A nanobody for an ATP synthase delta/epsilon subunit

How does a binder grip a face made largely of β-strands, where oily side chains lie among polar and charged ones? It must cover the former without stranding the latter away from water. Our target is an Actinomycetaceae protein containing the N-terminal domain of the ATP synthase F1 delta/epsilon subunit.

Target sequence: MLDVNVVSRTESIWSGTASLVAAPSIDGEIGILPGRQPLLAAMARGTVRVKNGDSLVKEVKVLRGLISVDSDMVTILIDELDKN

Starting nanobody: QVQLQESGGGLVQAGGSLRLSCAASGNISSINIMGWYRQAPGKEREFVAGIHGGLTVYADSVKGRFTISRDNAKNTVYLQMNSLKPEDTAVYYCAAYSRGVPKAYWGQGTQVTVSS

Co-folded model of the target and the binder:
Amino acid sequence: MLDVNVVSRTESIWSGTASLVAAPSIDGEIGILPGRQPLLAAMARGTVRVKNGDSLVKEVKVLRGLISVDSDMVTILIDELDKN
Amino acid sequence: QVQLQESGGGLVQAGGSLRLSCAASGNISSINIMGWYRQAPGKEREFVAGIHGGLTVYADSVKGRFTISRDNAKNTVYLQMNSLKPEDTAVYYCAAYSRGVPKAYWGQGTQVTVSS
């Protein structure tokens, strides 16, 4: 299981466990599963989706930010939310 | 509480170089991600560079010209800016994220002005 923290410049938006995180990177959509090698990537405009099995647990629309993965810990740093 | 202090900004000619520093102090034991953002007048704040555990990422507009590095012993991140262009003119902000803390920390910014 992934340990996921979604934070903005001012607050924590969500934290919990997940089986999958899908995120929009500048190089295309990426899916993160447990056991992923370390990753640091810039996010593009799009939607971060946090899933447990087939269930969508959290969805956040972002304009820009970073995603960091290490040892099944996923940190999603949102510089700006997409309010649309 | 974490405080971030930027330094190294200033006025420089196009083609020149600057090195920015951002020193972190306070409850810094769990800082894991640090980075640089910039904001030009009338524009949105944009990502410049980030660093975590030896991994780096850069905005396309600065790749090959800027280098981010970190001195873990001093909890300081650096941004070496080479081949500066007038479009690099902005206030540069340092940011840090710590595991277990509910928000990002930001510095007050340092002005970089690149003249032609």
């Amino acid at each position: 299981m992934l340990d996921v923290n979604v934070v903005s410049r001012t607050e924590s938006i969500w934290s919990g466990t997940a089986s999958l995180v899908a995120a929009p990177s500048i190089d295309g959509e990426i899916g993160i599963l447990p056991g992923r090698q370390p990753l640091l990537a810039a996010m593009a405009r799009g939607t971060v989706r946090v899933k447990n099995g087939d269930s969508l647990v959290k969805e956040v629309k972002v304009l820009r930010g970073l995603i960091s993965v290490d040892s099944d810990m996923v940190t999603i740093l949102i510089d700006e939310l997409d309010k649309n | 509480q974490v405080q971030l202090q930027e330094s190294g900004g200033g006025l420089v000619q196009a083609g020149g170089s600057l090195r920015l520093s951002c020193a972190a102090s306070g409850n810094i034991s769990s800082i894991n991600i640090m980075g640089w953002y910039r904001q030009a007048p009338g524009k949105e704040r944009e990502f410049v560079a980030g660093i975590h555990g030896g991994l780096t990422v850069y905005a396309d507009s600065v790749k090959g010209r800027f280098t981010i590095s970190r001195d873990n012993a001093k909890n300081t991140v650096y941004l070496q800016m080479n081949s500066l262009k007038p479009e690099d003119t902005a206030v540069y902000y340092c940011a840090a994220y710590s595991r277990g803390v509910p928000k990002a920390y930001w510095g007050q910014g340092t002005q970089v002005t690149v003249s032609s």

All structures and outcomes here are computed, not measured. Numbering is sequential along each chain, rather than by an antibody scheme. Residues belong to the binder unless marked as the target's. Each variant is built from, and compared with, the best design so far.

1. V57 in CDR2 rests on target L40, A41 and A42, while P102 in CDR3 makes a backbone hydrogen bond with target S12. Is V57F/P102T an upgrade or a downgrade? Prediction: neither, so the starting design stays. F57 also reaches target I26 and T102 keeps the backbone bond, but the added contact brings no net benefit.

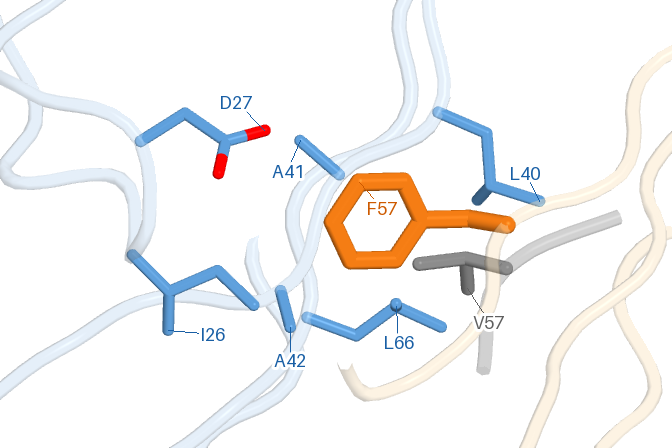
V57F beside target I26, L40, A41 and A42, with the old side chain gray, the new one orange and target residues blue. These views use one predicted model apiece and draw its polar contacts as dashes; only those that persist from model to model count as bonds in the text.

2. A104 in CDR3 lies against target R9. How does A104M affect the bound state? Prediction: it is greatly stabilised, and this becomes the best design so far. Methionine keeps that contact and extends to target L77, probably covering hydrophobic surface beyond alanine's reach. Framework R45 also gains a backbone hydrogen bond to target R9.

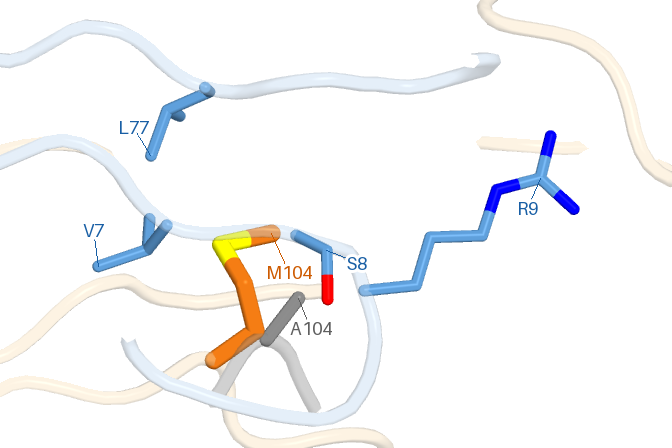
A104M with target R9 and L77.

3. In CDR3, V101 has no lasting target contact, while M104 meets target R9 and L77. Does V101I/M104A bind more tightly or more loosely? Prediction: more loosely. I101 finds no partner, and A104 only grazes target S8 and R9. Losing target L77 is the likely cost, consistent with the previous variant.

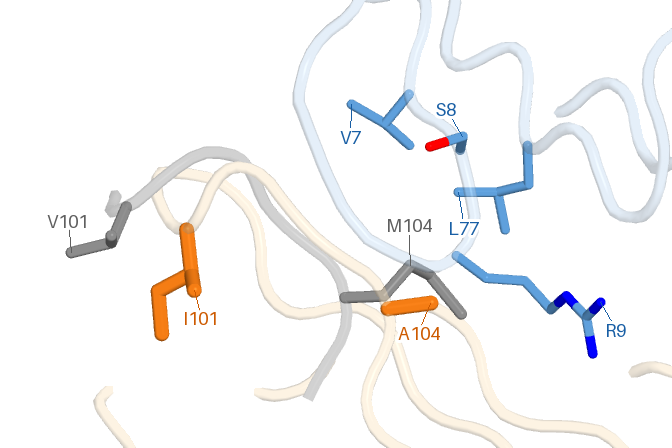
M104A and V101I with target S8, R9 and L77.

4. N32 in CDR1 brushes target T75 and I51 in CDR2 brushes target L40. V57 covers target L40 to A42, and Y97 in CDR3 covers target V7, T75 and L77. Is N32V/I51L/V57T/Y97I a step up or down? Prediction: a long step down, with no reliable placement on the target. Removing the aromatic ring may contribute, but the edits cannot be separated.

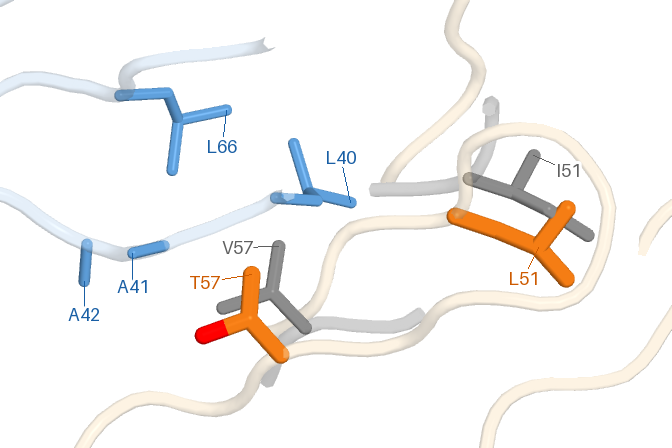
V57T and I51L with target L40, A41, A42 and L66.

5. R99 in CDR3 leans on target M73. What does R99Q do to the complex? Prediction: its stability hardly changes, and the edit is set aside. Glutamine leans on the same residue, suggesting that this contact needs no positive charge.

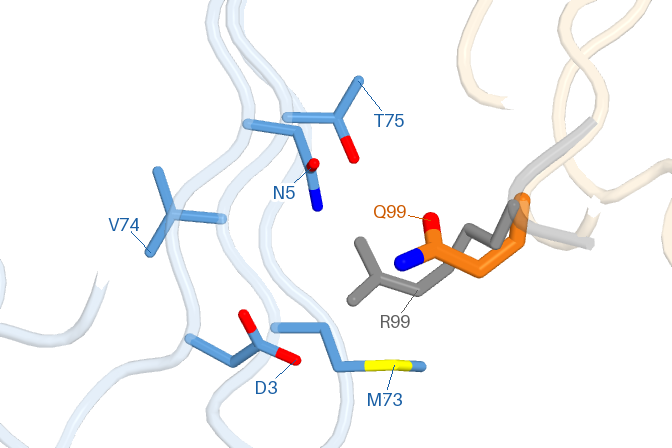
R99Q with target D3, N5 and M73.

6. I33 in CDR1 sits against target S68, T75 and L77. Does I33L tighten or loosen binding? Prediction: neither, so isoleucine stays. Leucine touches target L40 and L77 instead, apparently trading one set of contacts for a comparable one.

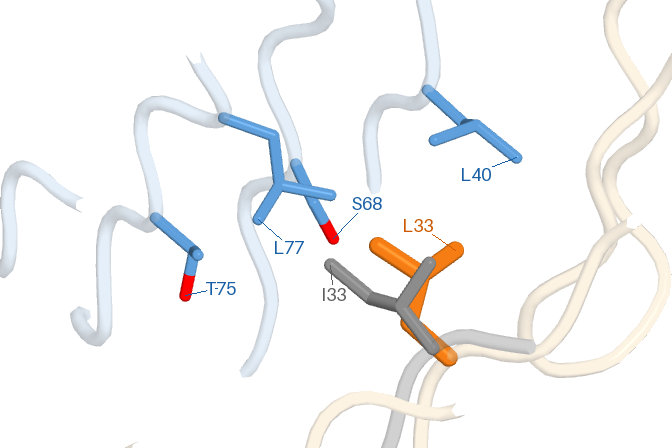
I33L with target L40, S68, T75 and L77.

7. L55 in CDR2 spans target P38, L39 and L40. Is L55G an upgrade or a downgrade? Prediction: a large downgrade. Glycine only skims target L40, and a new hydrogen bond from H52 to the target L39 backbone does not compensate. This patch probably needs a side chain over it, and glycine may also loosen the loop.

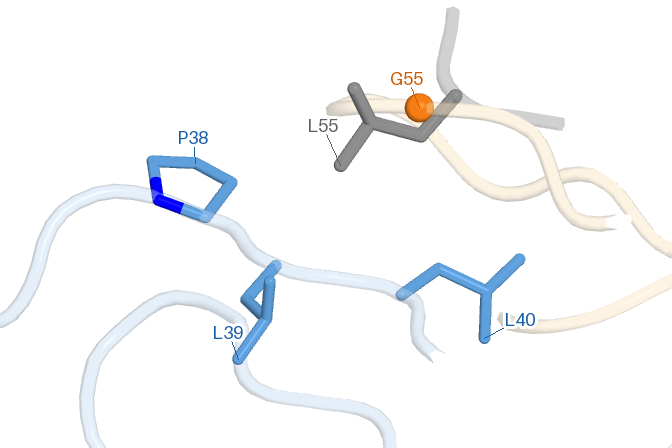
L55G with target P38, L39 and L40.

8. I33 contacts target S68, T75 and L77, while G50 in CDR2 just reaches target L40. How does the bound state respond to I33K/G50N? Prediction: it is severely destabilised, and no dependable arrangement emerges. Burying lysine's charge or crowding the space beside glycine could each be responsible.

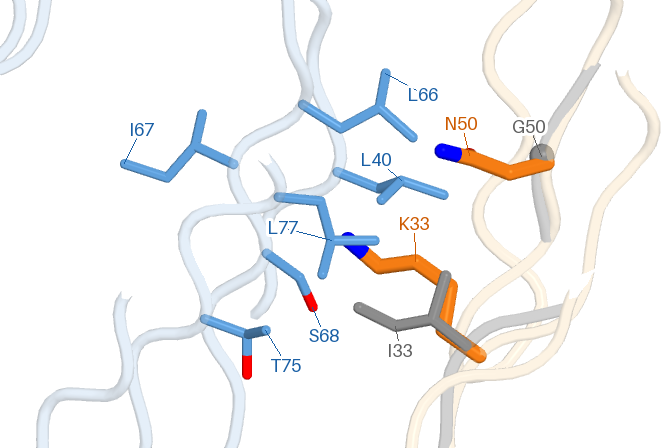
I33K and G50N, laid onto the earlier design's pose, with target L40, S68, T75 and L77.

9. Beside I33's contacts with target S68, T75 and L77, H52 in CDR2 hydrogen-bonds to target S68 and touches target L40 and D70. T56 grazes target L40, and P102 grazes target N5, V7 and S12. Does I33V/H52P/T56I/P102I hold more tightly or more loosely? Prediction: far more loosely, with no trustworthy binding geometry. Proline cannot supply histidine's hydrogen bond and may distort CDR2, though no edit is isolated.

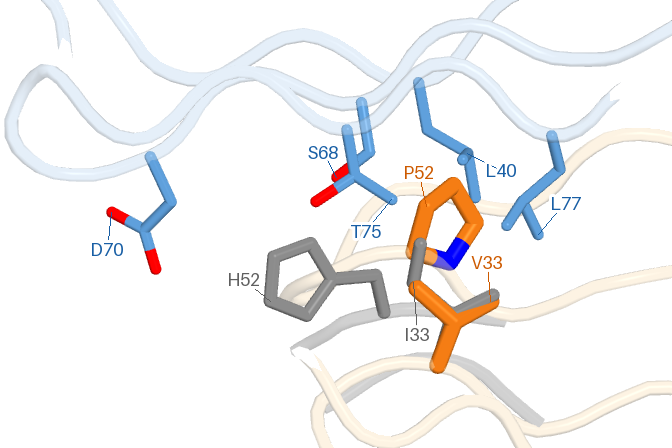
I33V and H52P, laid onto the earlier design's pose, with target L40, S68, D70 and L77.

10. G53 in CDR2 has no regular partner, and Y97 lies over target V7, T75 and L77. Is G53R/Y97F a gain or a loss? Prediction: a gain, and both edits are carried forward. R53 forms a salt bridge with target D70, while F97 keeps the ring's contacts and adds target N5. Pairing charges or shedding a hydroxyl near oily residues could each help.

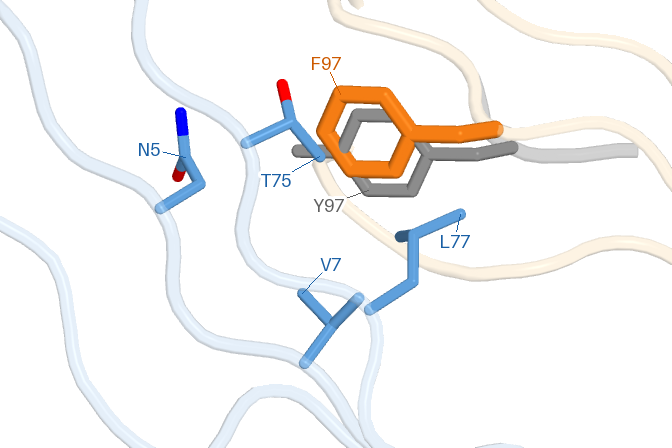
Y97F with target N5, V7, T75 and L77.

11. H52 now hydrogen-bonds to target D70, and V57 touches target L40 to A42 and L66. What is the effect of H52N/V57L on the bound state? Prediction: it is stabilised, giving a new best design so far. N52 bonds to target S68, and L57 covers target L40 to A42. The smaller amide may fit better, though this pair alone cannot show that.

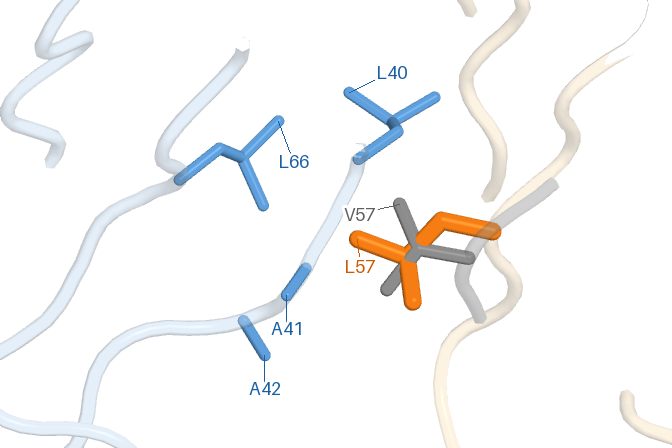
V57L with target L40, A41, A42 and L66.

12. G54 in CDR2 has no stable contact, L55 spans target P38 to L40, R99 meets target M73, and P102 skims target N5, V7, S12 and S15. Does G54S/L55E/R99Q/P102R bind more tightly or more loosely? Prediction: more tightly, and all the edits are kept. S54 brushes target P38, and E55 preserves leucine's contacts. Q99 hydrogen-bonds to target D3 and N5, while R102 makes a salt bridge to the first and a hydrogen bond to the second. N52 also bonds to the target L39 backbone. These polar links may help, but credit cannot be apportioned.

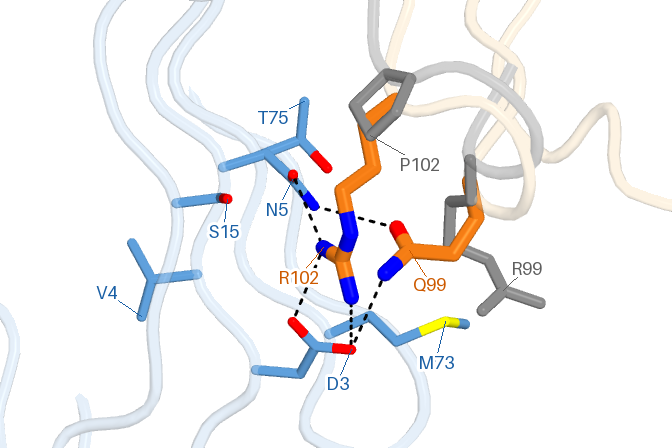
P102R and R99Q with target D3, N5 and M73.

13. G50 and T56 lightly touch target L40, L57 covers target L40 to A42, and R102 engages target D3 and N5. Is G50Y/T56F/L57I/R102Q an upgrade or a downgrade? Prediction: a steep downgrade. Y50 reaches target L66 and L77, but F97 and M104 both lose target L77, and Q102 makes no salt bridge. The bulky tyrosine may displace better contacts.

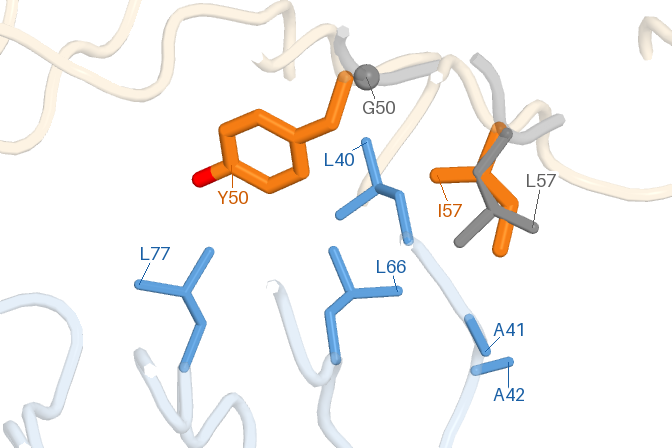
L57I and G50Y with target L40, A42, L66 and L77.

14. N32 grazes target M73 and T75, and S54 grazes target P38. F97 covers target N5, V7, T75 and L77, and R102 pairs with target D3. How does N32D/S54Q/F97N/R102K affect the complex? Prediction: it is strongly destabilised. N97 retains only target L77, K102 shifts to target S15, and Q99 loses its hydrogen bonds. Q54's firmer contact with target P38 apparently cannot offset these losses.

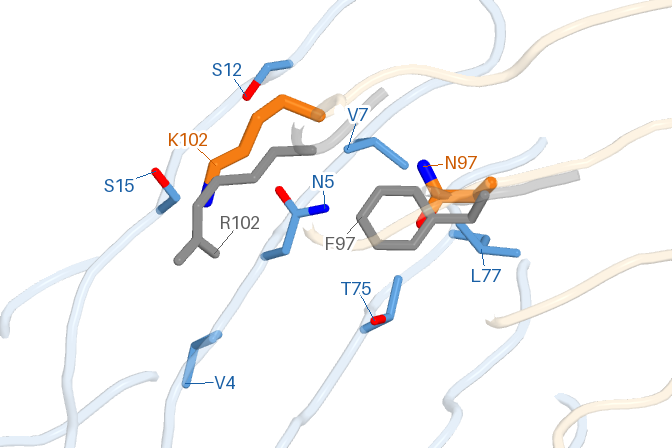
R102K and F97N with target N5, V7, S15, T75 and L77.

15. N52 hydrogen-bonds to target S68 and the target L39 backbone. Does N52H strengthen or weaken binding? Prediction: it weakens it. Histidine keeps the serine bond and touches target D70 but loses the backbone bond, and the salt bridges of framework E44 and of R102 disappear. This lone edit suggests that the compact amide seats the binder better.

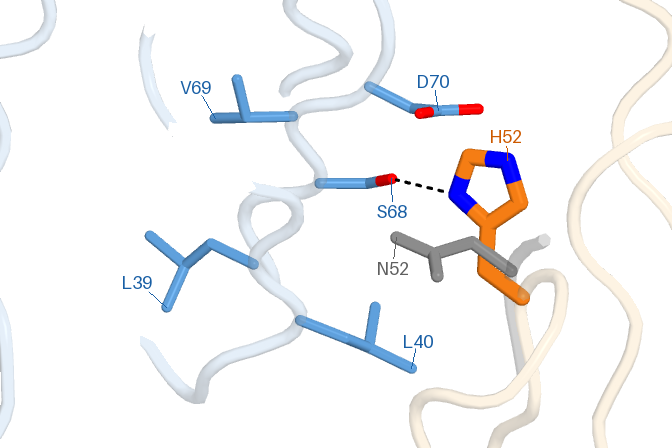
N52H with target L39, S68 and D70.

16. I33 and F97 both touch target T75 and L77, G50 skims target L40, and N52 bonds to target L39 and S68. Is I33L/G50W/N52H/F97V a step up or down? Prediction: a long step down. W50 contacts target L66 and L77, but L33 loses the latter, V97 hardly reaches the target, and H52 makes neither hydrogen bond. Crowding at position 50 is again a plausible contributor.

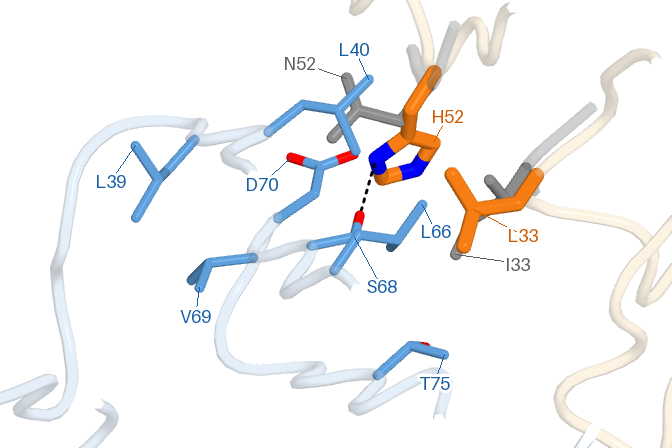
N52H and I33L with target L39, S68, D70 and T75.

17. I33 meets target S68, T75 and L77, and F97 meets target N5, V7, T75 and L77. What does I33V/F97W do to the bound state? Prediction: it destabilises it. V33 keeps only target L77, which W97 loses. Valine may be too short or tryptophan too broad.

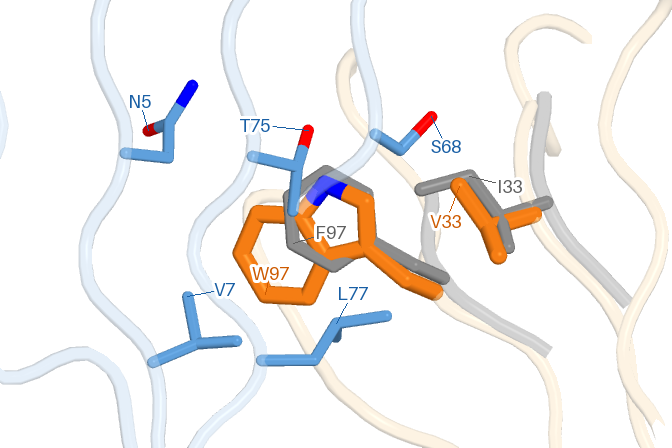
F97W and I33V with target V7, S68, T75 and L77.

18. E55 lies along target P38 to L40, and R102 bonds to target D3 and N5. Does E55L/R102P bind more tightly or more loosely? Prediction: about equally well, so the edits are not adopted. L55 covers the same residues, and P102 rests on target N5 without a salt bridge. That bridge may therefore be dispensable, unless leucine offsets its loss.

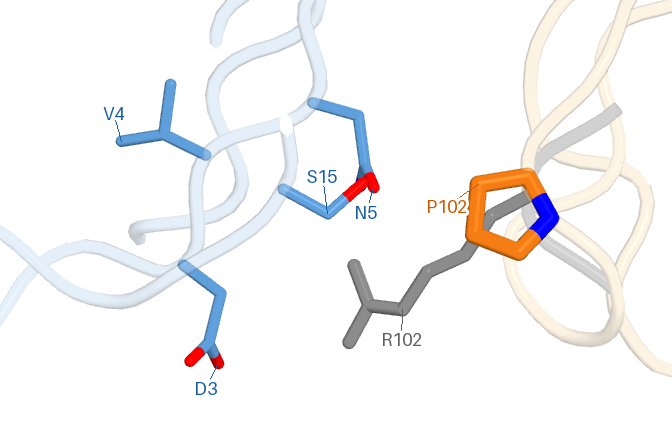
R102P with target D3 and N5.

19. I51 brushes target L40, and F97 covers target N5, V7, T75 and L77. Is I51V/F97K an upgrade or a downgrade? Prediction: a downgrade. V51 behaves like isoleucine, but K97 keeps only target T75, and Q99 and R102 lose their links to target D3. A charged chain is probably a poor substitute for the ring.

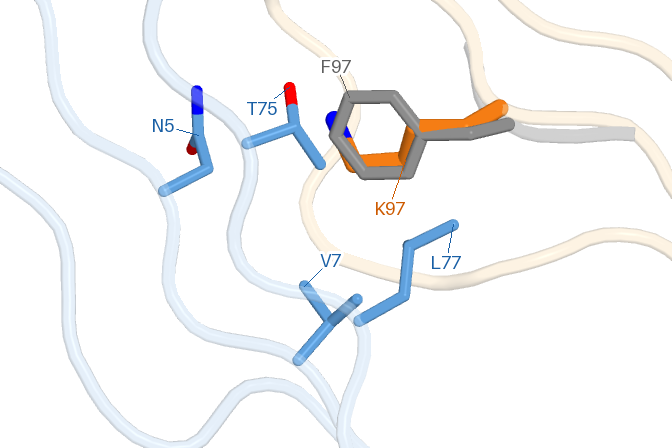
F97K with target N5, V7, T75 and L77.

The overall best is variant 12, which carries H52N/G53R/G54S/L55E/V57L/Y97F/R99Q/P102R/A104M. It is predicted to bind far better than the start, with a confidently modelled interface.

Final nanobody: QVQLQESGGGLVQAGGSLRLSCAASGNISSINIMGWYRQAPGKEREFVAGINRSETLYADSVKGRFTISRDNAKNTVYLQMNSLKPEDTAVYYCAAFSQGVRKMYWGQGTQVTVSS

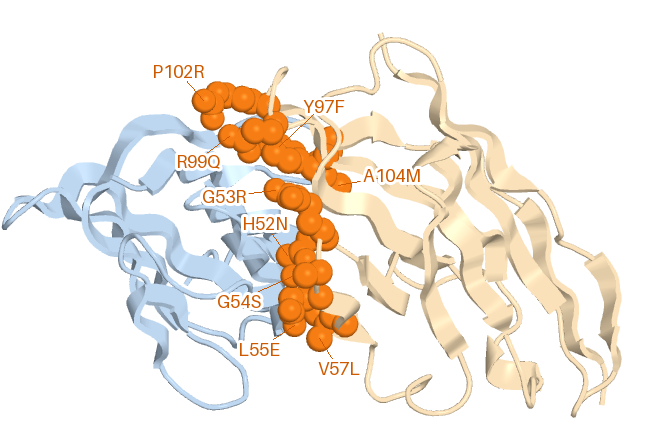
The final complex, with the target pale blue, the binder pale orange and side chains that differ from the start as orange spheres.

What does this target want? The predictions favor hydrophobic cover around target L77: isoleucine or leucine at binder position 33, phenylalanine at 97 and methionine at 104. Along target P38 to A42, they favor a substantial side chain at 55, either leucine or glutamate, and a hydrophobic one at 57. Asparagine at 52 suits target S68 and the nearby backbone. R53 opposite target D70, and Q99 and R102 opposite target D3 and N5, are compatible polar partners whose individual value is unresolved. The framework adds F47 against target L66, E44 against target R64, and R45 and W106 against target R9.

The predictions argue most directly against glycine at 55, histidine at 52 and alanine at 104. Variants that enlarge G50 or replace the ring at 97 with a non-aromatic side chain also consistently fare worse, although other edits always accompany those changes.